# Antibody Fv variants against an ArsC family reductase

The target is an ArsC family reductase from Betaproteobacteria: MPSVTLYSIPNCDTMKKARAWLAEHPLDVVFHDYKKQGVSPELIQGWLALGATLDTLLNRKGTTWRKLDDASRAQAEQPDGAVALMVAQPSLIKRPVLVCDGQVLVGFSDASYQAFFAGRL

The starting Fv, numbered sequentially along each chain, is: VH: EVQLVQSGAEVKKPGASVKVSCKASGYIDTDAATHWVRQAPGQGLEWIGGILPAIDSRFYRRKFQGRVTMTADTSTSTVYMELSSLRSEDTAVYYCARKEDDFDLWFLYWGQGTLVTVSS VL: DVQVTQSPSSLSASVGDRVTITCRSSQSLLDSNGDNGLSWYLHKPGKAPQLLIYEASNRASGVPDRFSGSGSGTDFTLTISSLQPEDFATYYCQQYYEDPYTFGQGTKVEIK

Predicted complex (target, then binder):
């Protein structure tokens, strides 16, 4: 069975959607809990190296982004600033982040998971 | 503005089932999760579980596993919660609730509540 | 399961009074982001619950500024700085740090 690592906060409904989808398929899923473990710059850089972009990783939807001041949002316009902001406030990272076979998928939709796992199952 | 409108009060006998509906209106993602919370008389609020219609998936608090079933009709933006094998302690007001979006963790939108009375 | 316990169970106060309600968690609700997984709701009989405070201290949209939340970790406080007649209600804290979601037993605020 292909091995999948899923990075998220456990109570996020989007993560629950992703886990439910994965459970219907022959996949070995490992969960990485941001709430307990935090996020390092190295973890984020790892996702970028696998093909994620800062634009897809940074969640500009939701109340964590909306309550930032203008200086913090401006910090996110620079790559190093966006990484630092996500490390400081992991809830800004779009959830979940999925890694499988050296590739990364950010967020959840049925269509994106179907496309990502096409030919892997 | 998002509104959640629930079905009307029900009176049931022990051993029966009840099915409560929750219809969403306004600008809302019909594929987002809907949660259910109840309040028995003289008691606090108790989370029951939720349904994710987009992937036909459910998550139930362990205490309700086996007695609760949640379904959805996405064409009408309506979710249903059915509780079976009713007991007198299931007498409660049942609320549906939703978050602002899937990334937030708190309940912003609530239905008006549905009183379910279980009596002999 | 994470338990949250409110104090007091009920209180009586006059219009204009400062009211303080506490919520204590059986474990820390502080996450690595520096956010506390705790919310406060107002609930009146026959009405839907209303979100007042999220992440321990942030007022929800449209909530009057007389409501404030404070605290971190295991100890949290909801304060009503000047009680109004419409604030007669039962107040609940809720943790969303860990499954399952759990609510405090409630605090009934009665207007003298």
């Amino acid at each position: 069975m292909p091995s999948v690592t899923l990075y998220s906060i456990p109570n996020c409904d989007t993560m629950k959607k992703a886990r439910a989808w994965l459970a219907e398929h022959p996949l070995d899923v490992v969960f990485h809990d941001y709430k307990k473990q935090g996020v390092s710059p190295e973890l984020i850089q790892g996702w970028l190296a696998l093909g994620a972009t800062l634009d897809t990783l940074l969640n500009r939807k939701g109340t964590t982004w909306r309550k930032l001041d203008d200086a913090s949002r401006a910090q996110a316009e620079q790559p190093d600033g966006a990484v630092a902001l996500m490390v400081a406030q992991p809830s800004l990272i779009k959830r979940p982040v999925l890694v499988c076979d050296g590739q990364v998928l950010v967020g959840f939709s049925d269509a994106s998971y179907q496309a990502f796992f096409a030919g892997r199952l | 503005e998002v509104q959640l409108v629930q079905s009307g009060a029900e009176v049931k006998k022990p051993g029966a089932s009840v099915k409560v509906s929750c219809k969403a209106s306004g600008y809302i993602d019909t594929d987002a999760a809907t949660h259910w919370v109840r309040q028995a008389p003289g008691q606090g609020l108790e989370w029951i579980g939720g349904i994710l219609p987009a992937i036909d998936s459910r998550f139930y608090r362990r205490k309700f596993q086996g007695r609760v079933t949640m379904t959805a009709d996405t064409s009408t933006s309506t979710v249903y919660m059915e509780l079976s094998s009713l007991r007198s302690e299931d007498t409660a007001v049942y609320y549906c609730a939703r978050k602002e979006d899937d990334f937030d963790l708190w309940f912003l939108y609530w239905g008006q509540g549905t009183l379910v009375t279980v009596s002999s | 399961d994470v338990q949250v316990t409110q104090s007091p169970s009920s209180l009586s106060a006059s219009v204009g009074d400062r009211v303080t309600i506490t919520c204590r968690s059986s474990q820390s609700l502080l996450d690595s982001n520096g956010d506390n997984g705790l919310s406060w709701y107002l609930h009146k009989p026959g009405k839907a619950p209303q979100l007042l405070i999220y992440e321990a201290s942030n007022r929800a949209s449209g909530v009057p500024d007389r409501f404030s939340g404070s605290g971190s970790g295991t100890d949290f406080t909801l304060t009503i700085s000047s009680l109004q007649p419409e604030d007669f209600a039962t107040y609940y804290c809720q943790q969303y740090y860990e499954d399952p979601y759990t609510f405090g037993q409630g605090t009934k605020v009665e207007i003298k």

Every structure and outcome here is computed by a predictive model, and none is measured.

## VL tyrosine 97 to leucine

Does changing VL tyrosine 97 to leucine leave less affinity than the starting design, the initial reference?

Yes, it is predicted to retain less. VL Tyr97, in CDR-L3, rests against target Lys35, and its backbone hydrogen-bonds to target Asn11 and Lys35. With leucine there is no reliable pose to show which contacts survive.

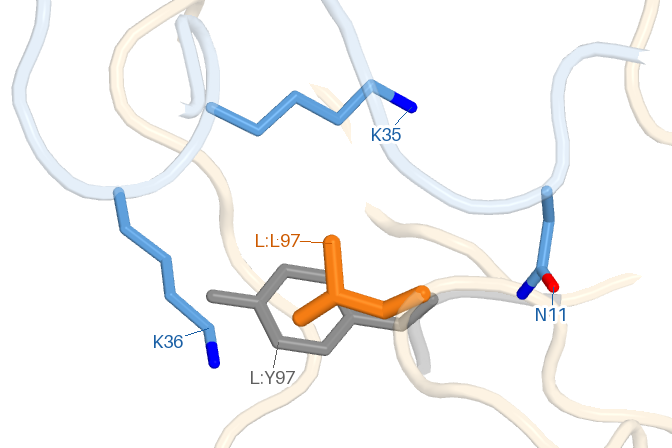
VL tyrosine 97 (gray) to leucine (orange), with target Asn11, Lys35 and Lys36 (blue). In every panel, a dashed line is a polar contact in that particular model; only those that persist from model to model count as bonds in the text.

## VH tryptophan 106 to proline

How does VH tryptophan 106 to proline rate for binding?

Harmful, the prediction suggests. VH Trp106, in CDR-H3, lies against target Thr63, while the variant cannot be placed with confidence. Proline removes the broad ring and restricts the backbone, and either could unsettle the loop.

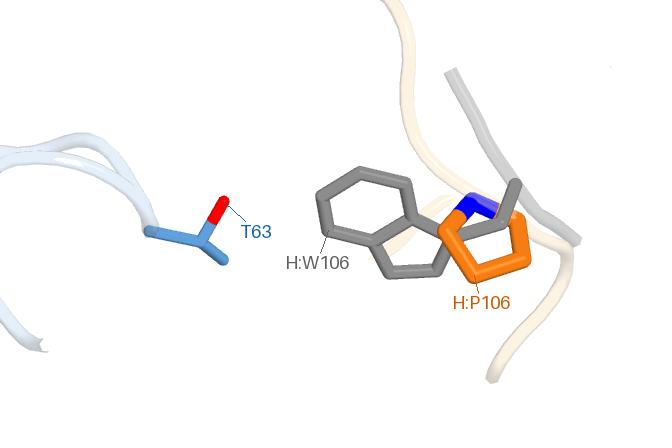
VH tryptophan 106 to proline, beside target Thr63.

## VH aspartate 104 to glutamate

In what direction, if any, does VH aspartate 104 to glutamate move binding?

Upward, as modelled. VH Asp104, in CDR-H3, hydrogen-bonds to target Thr63. Glutamate keeps that bond, packs against the threonine and also bonds to its backbone, probably because an extra methylene extends the carboxylate's reach. This variant becomes the reference.

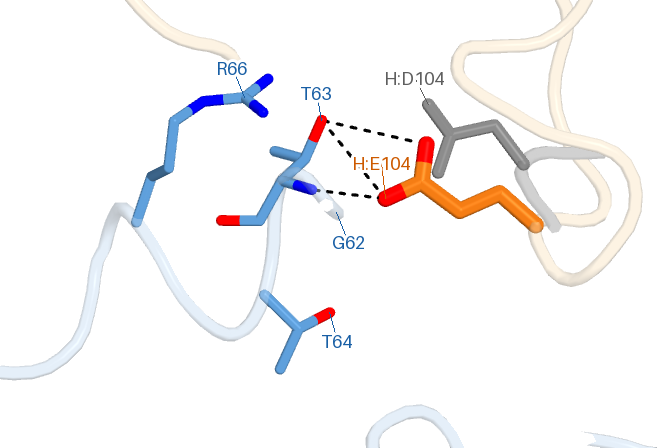
VH aspartate 104 to glutamate, with target Gly62, Thr63, Thr64 and Arg66.

## VH aspartate 102 to tyrosine

Does VH aspartate 102 to tyrosine leave less affinity than the reference?

Yes, far less is predicted. VH Asp102, in CDR-H3, bonds backbone to backbone with target Asp13 and Thr14 and forms a salt bridge with target Lys17. Tyrosine loses the bridge and the hydrogen bonding to Thr14. The pose shifts, and VH Phe103 leaves target Thr14 and Lys94. Lost charge may be responsible, perhaps compounded by bulk.

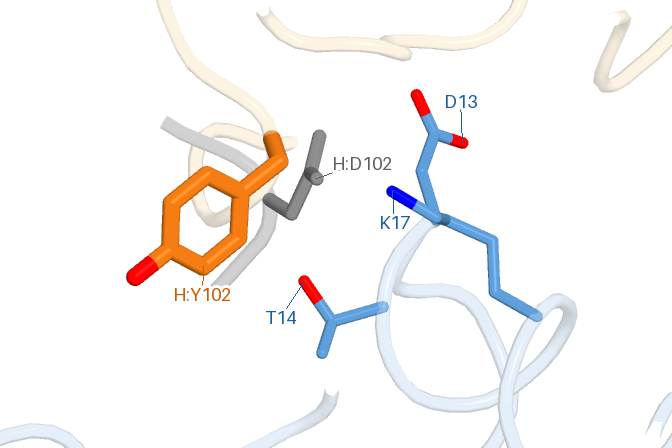
VH aspartate 102 to tyrosine, with target Asp13, Thr14 and Lys17.

## VL tyrosine 97 to glutamate

How does VL tyrosine 97 to glutamate rate as a substitution?

Very harmful to predicted binding. An acid might seem a natural partner for target Lys35, yet no dependable pose emerges. Since leucine also fares poorly, the aromatic ring may be what suits the lysine's long hydrocarbon stem.

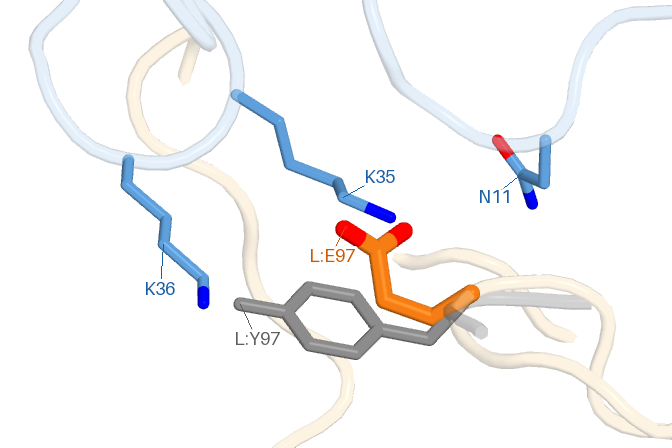
VL tyrosine 97 to glutamate, overlaid on the reference pose, with target Asn11, Lys35 and Lys36.

## VH alanine 33 to arginine

Which way, if any, does VH alanine 33 to arginine move binding?

Sharply downward, in the prediction. VH Ala33, in CDR-H1, fits against target Asp13. Arginine could in principle pair with that acid, but the variant's placement is uncertain. There may be too little room for a long side chain.

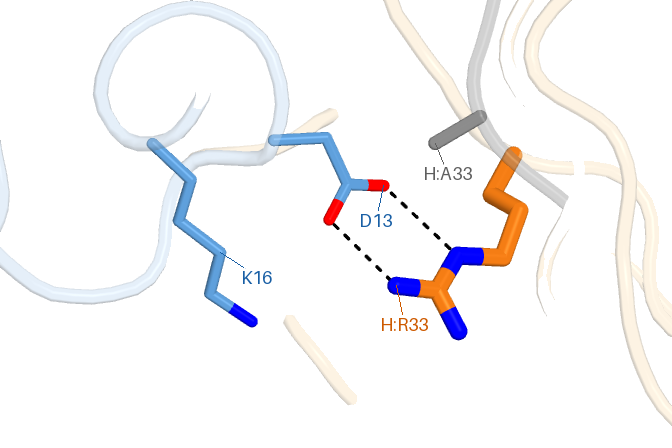
VH alanine 33 to arginine, near target Asp13 and Lys16.

## VH leucine 52 to asparagine

Is less affinity retained with VH leucine 52 to asparagine?

Yes, much less, by the model's estimate. VH Leu52, in CDR-H2, lies against target Lys16 and Lys17, whereas asparagine gives no trustworthy pose. Lysines are nonpolar below their charged tips, so leucine plausibly covers them better than a polar amide does.

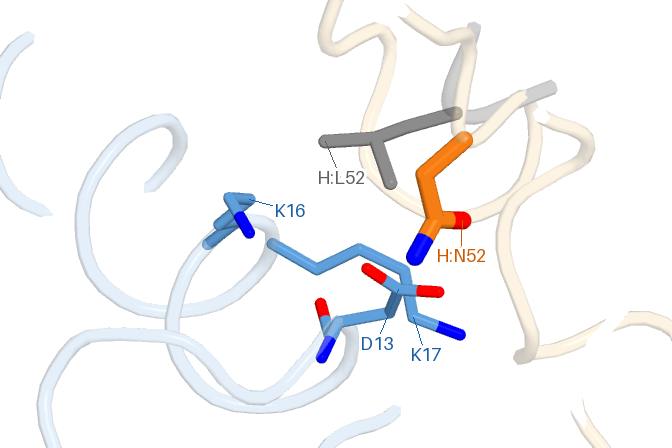
VH leucine 52 to asparagine, overlaid on the reference pose, with target Asp13, Lys16 and Lys17.

## VL tyrosine 101 to phenylalanine

How does VL tyrosine 101 to phenylalanine rate for binding?

Very harmful, as computed. VL Tyr101, in CDR-L3, hydrogen-bonds to target Lys16 and the backbone of target Asn11. Phenylalanine keeps the ring but lacks the hydroxyl those bonds need. Their loss is the likely cause, though the variant's pose is too uncertain to confirm it.

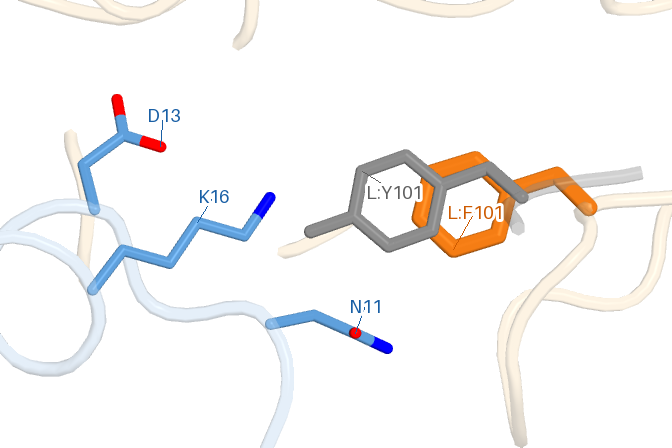
VL tyrosine 101 to phenylalanine, with target Asn11, Asp13 and Lys16.

## VH aspartate 102 to leucine

In what direction, if any, does VH aspartate 102 to leucine shift binding?

Steeply downward, the model predicts, and no convincing pose remains. Leucine removes a negative charge close to target Asp13, but it cannot form the salt bridge with target Lys17. That attraction appears to outweigh the repulsion.

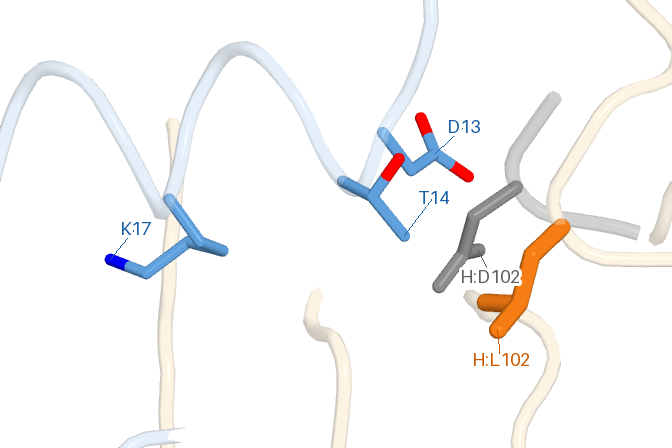
VH aspartate 102 to leucine, with target Asp13, Thr14 and Lys17.

## VH aspartate 102 to alanine

Does VH aspartate 102 to alanine leave less affinity than the reference?

Yes, far less is expected. Alanine preserves the packing and backbone-to-backbone bonds with target Asp13 and Thr14 but loses target Lys17. VH Asp31 picks up a salt bridge to that lysine, apparently without compensating. Because alanine is small, crowding alone is unlikely to explain this position's sensitivity.

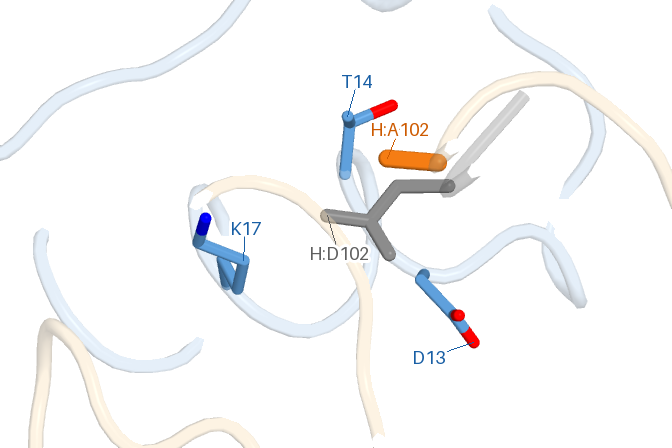
VH aspartate 102 to alanine, with target Asp13, Thr14 and Lys17.

## VH glutamate 104 to glutamine

How does VH glutamate 104 to glutamine rate as a substitution?

Very harmful to modelled binding. Where glutamate holds target Thr63, glutamine makes no lasting contact. The pose moves, costing VH Asp102 its hydrogen bonds to target Thr14 and VH Phe103 its packing there. Glutamine is about as long as glutamate, so charge seems to matter as well as reach.

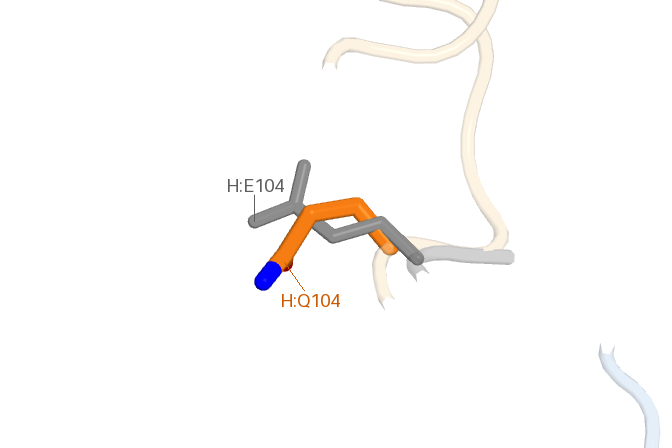
VH glutamate 104 to glutamine, with the reference overlaid on the new pose and no target residue near enough to draw.

## VL asparagine 33 to serine

Which way, if any, does VL asparagine 33 to serine move binding?

Upward, in the prediction. VL Asn33, in CDR-L1, touches target Gly38, Val39 and Pro90 and hydrogen-bonds to the valine's backbone. Serine keeps only the proline contact, but VL Glu98 gains a salt bridge with target Lys36. The smaller side chain may let neighboring loops settle more favorably. The serine is carried into the reference.

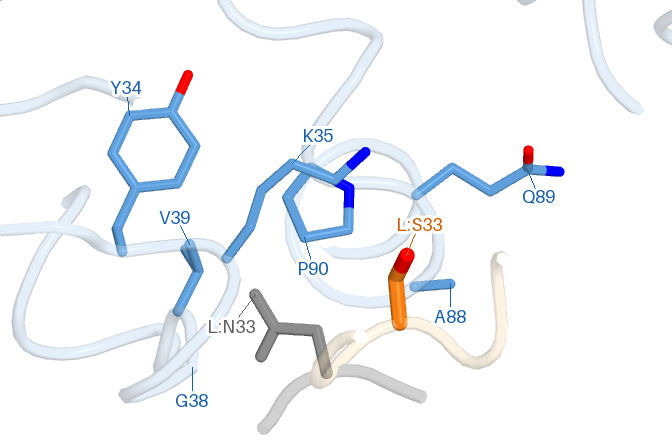
VL asparagine 33 to serine, with target residues including Gly38, Val39, Gln89 and Pro90.

## VH phenylalanine 103 to tyrosine

Is less affinity retained with VH phenylalanine 103 to tyrosine?

No, the variant is predicted to hold more, and it becomes the reference. Both residues, in CDR-H3, pack against target Thr14, Lys94 and Arg95, with a backbone hydrogen bond to the arginine. Elsewhere, VL Ser33 trades target Pro90 for packing on Gln89 and hydrogen bonds to Ser91, while VH Lys99 loses a bond to target Asn11. The unchanged local contacts do not explain the gain.

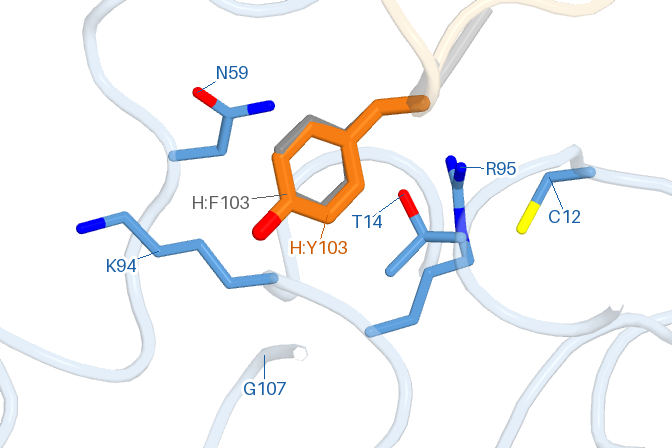
VH phenylalanine 103 to tyrosine, with target residues including Thr14, Asn59, Lys94 and Arg95.

## VH lysine 99 to arginine

How does VH lysine 99 to arginine rate for binding?

Very harmful, according to the model. VH Lys99, in CDR-H3, packs against target Asp13 and forms a salt bridge with it. Arginine keeps only the bridge, and VH Ala33 and VH His35 lose their hold on the same aspartate. The broader charged group probably disturbs this cluster, outweighing new contacts with target Lys17, Ala20 and Asn59.

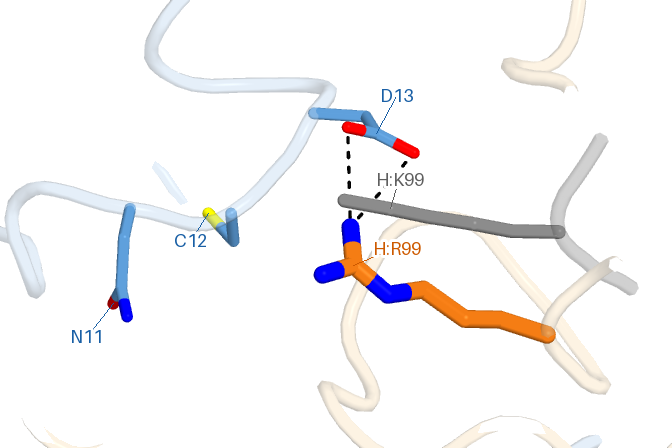
VH lysine 99 to arginine, with target Asn11, Cys12 and Asp13.

## VL serine 33 to aspartate

In what direction, if any, does VL serine 33 to aspartate move binding?

Predicted binding stays about where it is. Aspartate keeps the hydrogen bonds to target Ser91 and extends the packing from target Gln89 to Pro90 and Ser91. VL Asp31 gains a salt bridge with target Lys35 while VL Tyr97 lets go of that lysine, so the changes may cancel. The reference keeps serine.

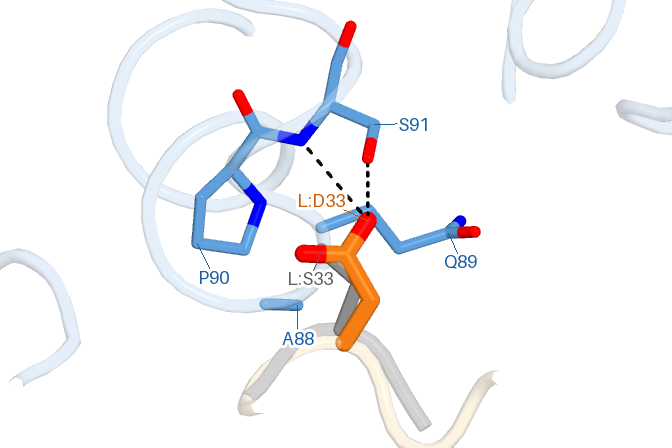
VL serine 33 to aspartate, with target Ala88, Gln89, Pro90 and Ser91.

## VH aspartate 102 to serine

Does VH aspartate 102 to serine leave less affinity than the reference?

Yes, far less, as computed. Serine maintains the backbone bonds and adds a side-chain hydrogen bond to target Thr14, but loses target Lys17, which again pairs with VH Asp31. VL Ser33 also slips off target Gln89 and Ser91. Tyrosine, leucine, alanine and serine all lack the negative charge, the likeliest shared cause of their results.

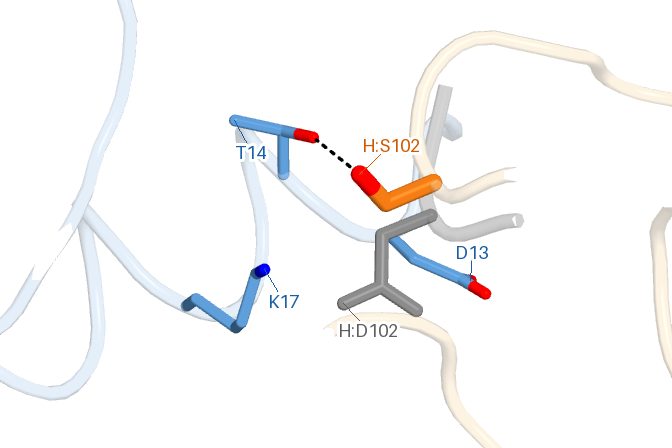
VH aspartate 102 to serine, with target Asp13, Thr14 and Lys17.

## VH alanine 32 to isoleucine

How does VH alanine 32 to isoleucine rate as a substitution?

Very harmful to predicted binding. VH Ala32, in CDR-H1, only grazes target Lys17, and isoleucine has no consistent target contact. VH Asp102 loses a hydrogen bond to target Thr14, and VL Ser33 loses contacts with target Gln89 and the Ser91 backbone. The effect looks indirect, perhaps from crowding within the antibody.

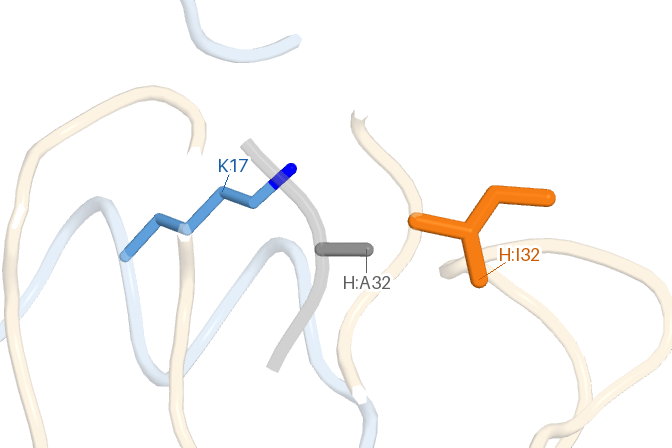
VH alanine 32 to isoleucine, near target Lys17.

## The resulting design

Which design ranks best across the trials?

It combines VH aspartate 104 to glutamate, VL asparagine 33 to serine and VH phenylalanine 103 to tyrosine. It is predicted to bind far better than the start, with a confidently modelled interface.

Its sequence is: VH: EVQLVQSGAEVKKPGASVKVSCKASGYIDTDAATHWVRQAPGQGLEWIGGILPAIDSRFYRRKFQGRVTMTADTSTSTVYMELSSLRSEDTAVYYCARKEDDYELWFLYWGQGTLVTVSS VL: DVQVTQSPSSLSASVGDRVTITCRSSQSLLDSSGDNGLSWYLHKPGKAPQLLIYEASNRASGVPDRFSGSGSGTDFTLTISSLQPEDFATYYCQQYYEDPYTFGQGTKVEIK

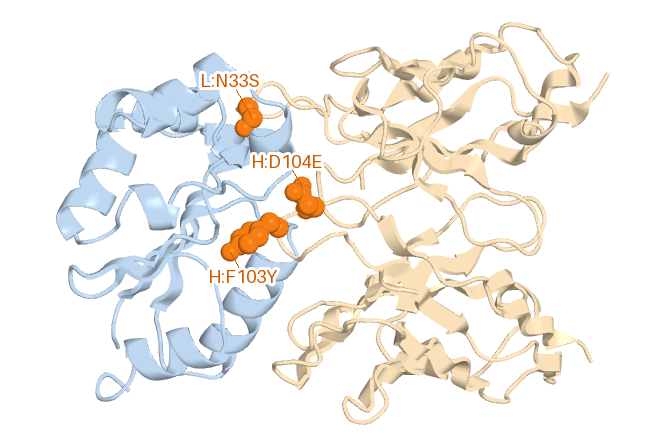
The final complex, with the target pale blue, the binder pale orange and side chains that differ from the start as orange spheres.

What does this target want from a binder?

The predictions favor a close fit around target Asn11 through Lys17. Target Asp13 is best met by small VH Ala33, hydrogen-bonding VH His35 and positively charged VH Lys99. Target Lys16 and Lys17 suit a mixture of nonpolar packing from VH Leu52, a hydroxyl from VL Tyr101 and a negative charge from VH Asp102.

Around that center, they favor the longer acid VH Glu104 and aromatic VH Trp106 at target Thr63, VH Tyr103 against target Lys94 and Arg95, and aromatic VL Tyr97 at target Lys35. At VL position 33, serine outranks asparagine, and aspartate does about as well as serine.

The predictions argue against adding bulk at VH positions 32 and 33, removing the charge at VH positions 102 and 104, or putting proline at VH position 106. Even conservative substitutions, such as VH lysine 99 to arginine and VL tyrosine 101 to phenylalanine, carry a large predicted cost.